The target was a bacterial carbonic anhydrase.

Target sequence: MANGQHPFAIILGCSDSRVPPEVVFDQGLGDLFVVRVAGNIAEPATLASIEYAAEHIGVGLVVVLGHSRCGAVDAALKGGDAPGHIAALVTAIAPAVEQTRDQPGDRLDNAVKANAELVAEQLRTSDPLLSHLVQDGKLRIVAARYDLDSGKVDVLPSRSN

Starting minibinder sequence: QRRRRVGGRTYMEIERFEAGDETYSIYLVIDDETGRITHLVLYDEETGIIVEVDAPFDEEDVREFVRHIKRVLLAAARQ

All structures here were computed, and each outcome is a change in binding that was predicted rather than measured.

The first mutant combined E52L and I69A in the binder, and computed binding went sharply down from the starting design. I69, on the binder's helix, had rested against the target's A48, while the strand residue E52 had only grazed the target's V34. No reliable pose emerged for the mutant, so the damage could not be traced to either edit.

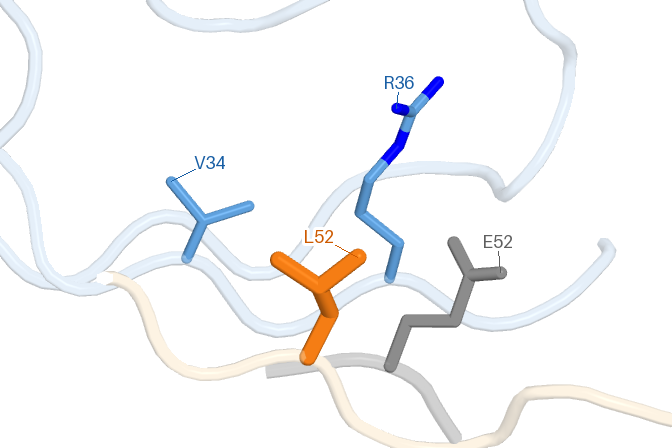
E52L beside target V34 and R36, with the old side chain in gray, the new one in orange and target residues in blue. Throughout, dashed lines are the polar contacts of just the one model drawn; the discussion ignores those that don't recur across predictions.

E64P, in the binder's helix, was strongly favored by the calculation and became the incumbent. The glutamate had lain against target Y52 and H56, whereas proline only brushed Y52. Elsewhere, binder T47 and I49 reached target A88, and I49 also met E43, although binder D61 and H68 gave up hydrogen bonds to target Y52 and E51. Proline restricts the backbone, so it may have helped by changing how the helix sat.

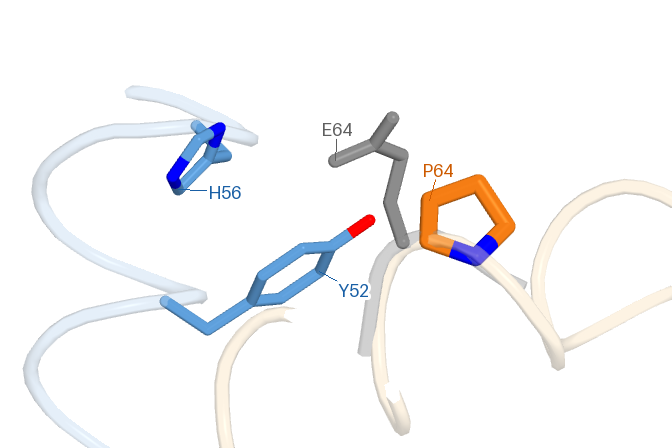
E64P with target Y52 and H56.

V51F with I69L was far inferior by the score. On the binder's strand, phenylalanine kept the valine's contacts with target V37, A45 and T46 and added E43. On the helix, leucine left target A48 and S49 for A45, and binder L42 and I49 lost contacts nearby. This patch of small target residues may have suited the original branched side chains better, though neither edit was tested alone.

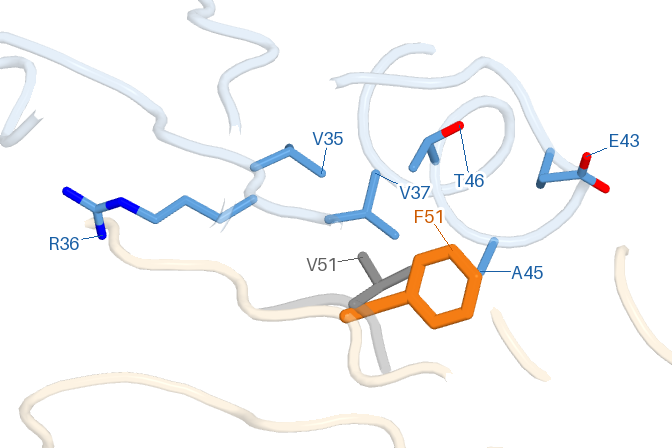
V51F with target V37, E43, A45 and T46.

L73Q was predicted to be very harmful. Glutamine still lay against the target's P44, as the helical leucine had, but the pose shifted and binder P56 lost its hold on target M1, A2 and Q5. A polar amide was probably a poor partner for the nonpolar proline ring.

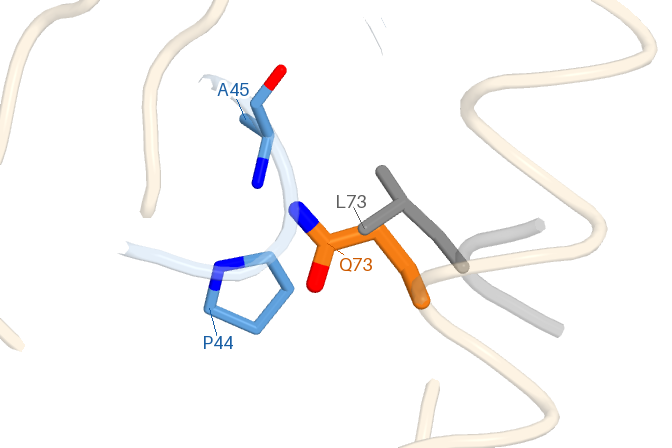
L73Q with target P44 and A45.

Computed binding fell with F57P and D61A. The binder's loop residue F57 had packed against target M1 and F33, and D61 had hydrogen-bonded to the backbone of M1. Their replacements made only glancing contacts, and binder P56 lost its backbone hydrogen bond to target A2. Either edit could have loosened the grip on the target's N-terminus.

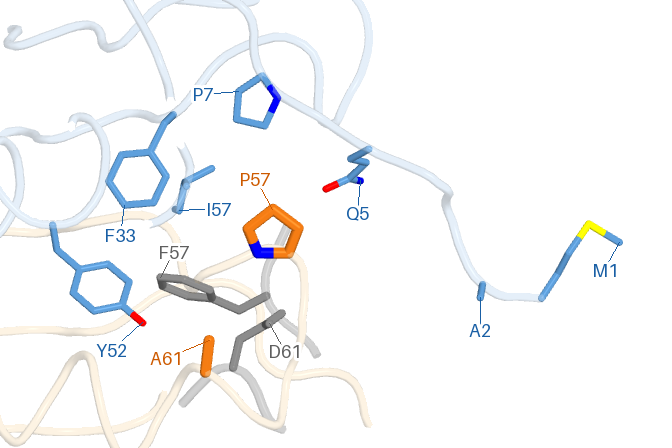
F57P and D61A with target M1, A2, F33 and Y52.

The calculation strongly disfavored P64L with F65K. Leucine hardly touched target Y52 and H56. Next along the helix, F65 had packed against target S49 and Y52; lysine kept Y52, reached F33 and hydrogen-bonded to Q5. Placing a charge between aromatic rings may have been costly, but the helpful proline had been removed as well.

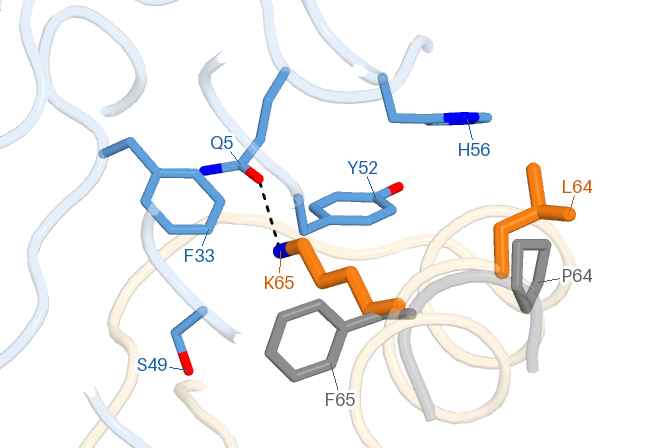
F65K and P64L with target Q5, F33, S49, Y52 and H56.

F57L on its own was inferior by the score. Leucine gave up the phenylalanine's packing against target M1 and F33 and merely skimmed target A2 and I57. Hydrophobic character alone seemed insufficient in this loop, where the broad ring could span the methionine and the target's own phenylalanine.

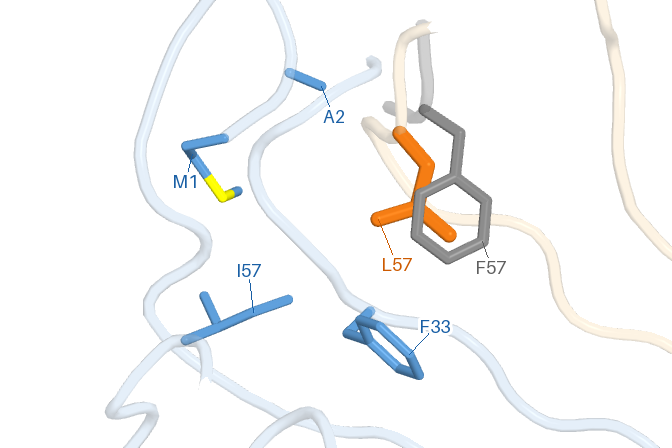
F57L with target M1, A2, F33 and I57.

With P64A, computed binding dropped steeply. Neither residue did more than brush the target around Y52, yet distant contacts disappeared, including binder T47 with target A88 and binder F57 with target M1. Since alanine could not stand in for proline, the earlier gain probably owed more to backbone shape than to simply removing the glutamate.

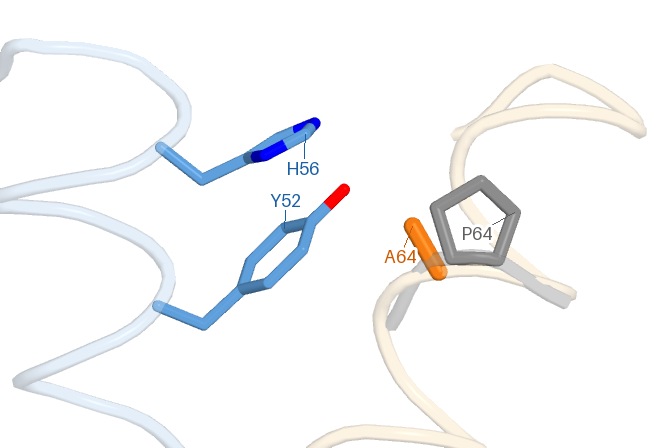
P64A with target Y52 and H56.

E52V with R71A was predicted to be harmless but no improvement, so the incumbent stayed. Binder position 52 paired with target R36 through a backbone hydrogen bond, which valine preserved. R71 on the helix had only grazed target H56, and alanine made no lasting contact. Neither original side chain appeared essential.

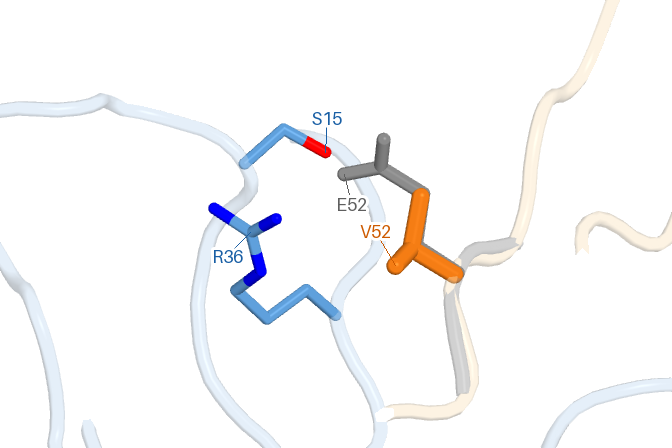
E52V with target S15 and R36.

E52N with A55V was much inferior by the score. Asparagine retained the backbone bond to target R36. In the binder's loop, however, valine lost the alanine's contact with target F33, and neighboring P56 came away from target M1, A2 and Q5. The contacts pointed toward crowding at position 55, without isolating that edit.

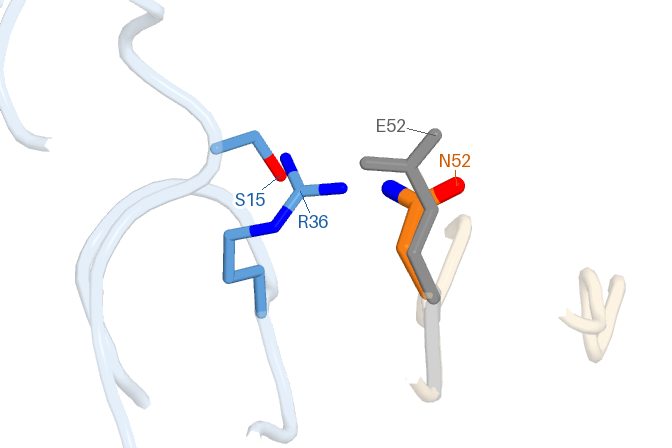
E52N with target S15 and R36.

D58R with V72I was disfavored by the calculation. Isoleucine sat against target A48 just as the helical valine had. Arginine lost the loop aspartate's contact with target A2, and binder P56 let go of M1 and A2. Either the altered loop or the extra bulk on the helix could have been responsible.

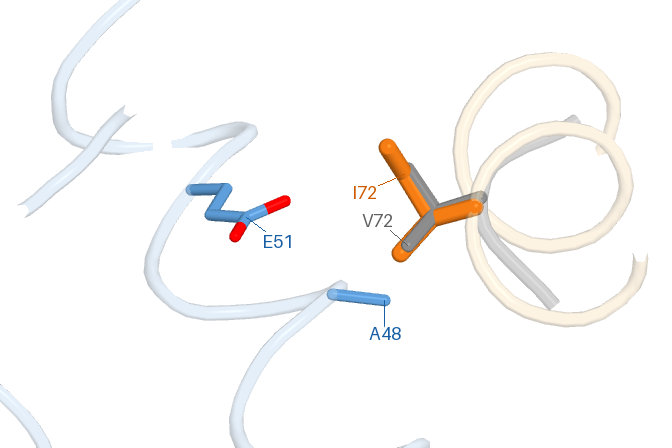
V72I with target A48 and E51.

H68A sent computed binding far down. From the binder's helix, histidine had hydrogen-bonded to the backbone of target A48 and packed against Y52 and H56. Alanine kept only Y52, and a new salt bridge from binder E52 to target R36 did not compensate. The site seemed to need a larger side chain able to make a hydrogen bond.

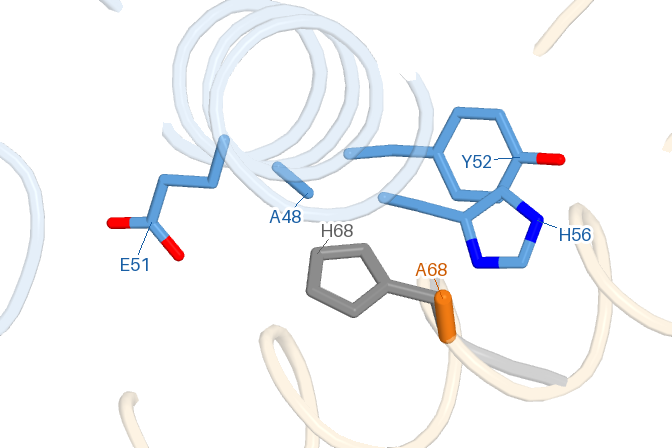
H68A with target A48, E51, Y52 and H56.

Y24F with D58L left the score essentially unchanged and was not kept. Binder Y24, on a strand, had scarcely reached target P44, and D58 had touched target A2; neither replacement held a steady contact. Binder P56 and F57 lost N-terminal contacts, perhaps offset as F57 met target Y52 and binder E52 formed a salt bridge with R36. Loosening the N-terminus was therefore not always penalized.

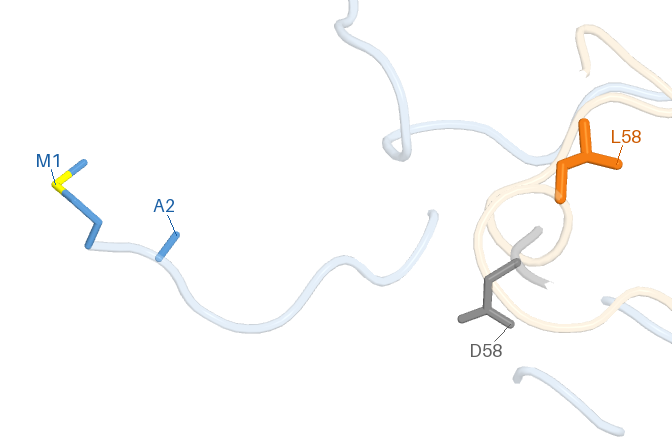
D58L with target M1 and A2.

D44N with H68Y was predicted to be helpful, and this mutant became the incumbent. Binder position 44, on a strand, had no steady target contact before or after. Tyrosine kept the histidine's packing against target Y52 and H56, extended it to A48 and E51, and hydrogen-bonded to E51 in place of the A48 backbone. The longer polar ring was the likelier source of the gain, although the removal of a charge at 44 was not tested separately.

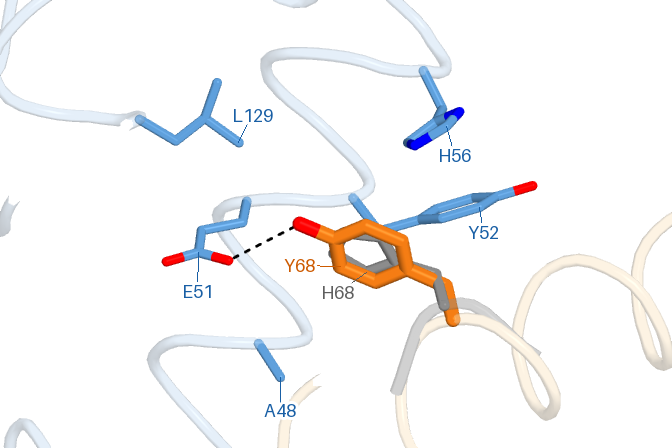
H68Y with target A48, E51, Y52, H56 and L129.

D54Y was neither favored nor disfavored by the calculation, and the incumbent stood. Tyrosine kept the strand's backbone hydrogen bond to target V34, removed a negative charge near target E22, and packed against V34 and R36. The contacts did not explain why these apparent gains brought no benefit.

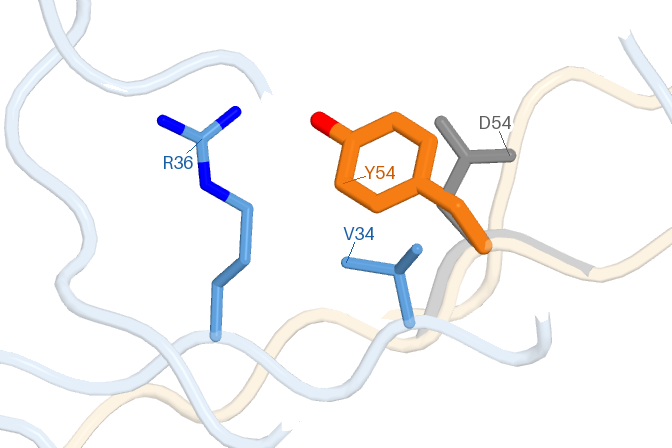
D54Y with target V34 and R36.

A55K lowered computed binding. Lysine still touched target F33 and added a hydrogen bond to Q5, but binder P56 lost its packing against target P7 and G30 and its backbone bond to A2. The longer side chain apparently disturbed the seating of the loop.

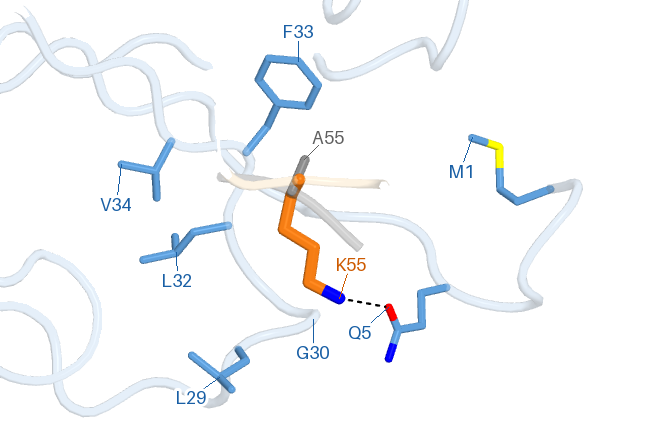
A55K with target Q5, G30 and F33.

V53I proved harmless in the prediction but offered no advantage, and it was not carried forward. Isoleucine kept the strand's contact with target F33 and added V35, while binder V51 lost target A45. The extra carbon seemed to trade one contact for another.

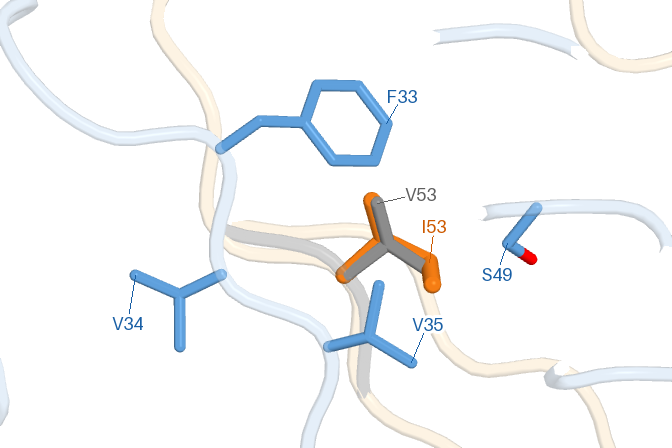
V53I with target F33 and V35.

A55L with F57L was inferior to the incumbent by the score. Both loop positions lost target F33, and L57 also left M1, settling against target I57 instead. Binder P56 and D58 lost their contacts with target A2. F57L had already been predicted to be harmful alone, so the share due to A55L was uncertain.

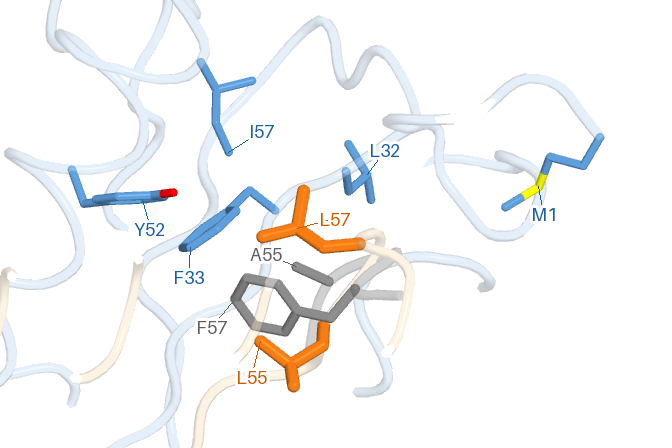
F57L and A55L with target M1, F33 and I57.

The best design overall carried D44N, E64P and H68Y. It was far superior to the start by the score, and its interface was modelled with confidence.

Final sequence: QRRRRVGGRTYMEIERFEAGDETYSIYLVIDDETGRITHLVLYNEETGIIVEVDAPFDEEDVRPFVRYIKRVLLAAARQ

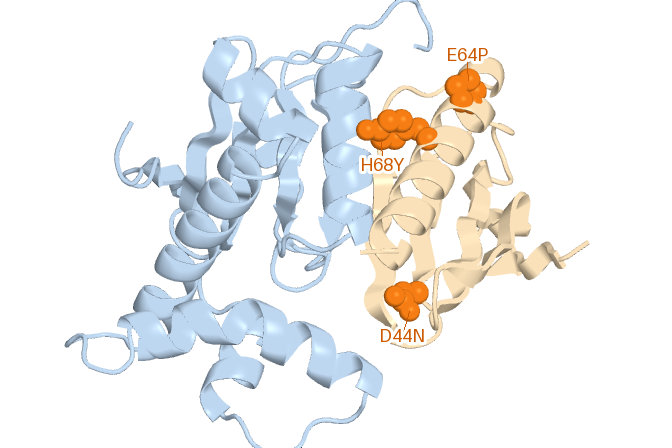
The final complex, with the target in pale blue, the binder in pale orange and the side chains that differ from the start as orange spheres.

Against this target, the predictions favored a binder that laid a helix along the target's helix from P44 to H56. The clearest preferences were proline at binder position 64, probably for its backbone shape, and a polar aromatic ring at 68, where tyrosine reached target A48, E51, Y52 and H56. Nonpolar side chains completed this face: F65 against target Y52, I69 and V72 against A48, and L73 against P44. Of these, only L73 was changed in isolation.

Alongside the helix, the favored design paired binder strand positions 52 and 54 with target R36 and V34 through the backbone, leaving some freedom in their side chains. Branched hydrophobic residues at 49, 51 and 53 covered target A88, V37 and F33, respectively, with valine or isoleucine acceptable at 53. In the following loop, the predictions favored a small alanine at 55 and an aromatic ring at 57, flanking P56 as it lay against the target's N-terminus.

The calculations argued against replacing P64, shrinking position 68, making 73 polar, enlarging 55 or removing the ring at 57. An added hydrogen bond or salt bridge was no guarantee of better predicted binding when established packing was lost.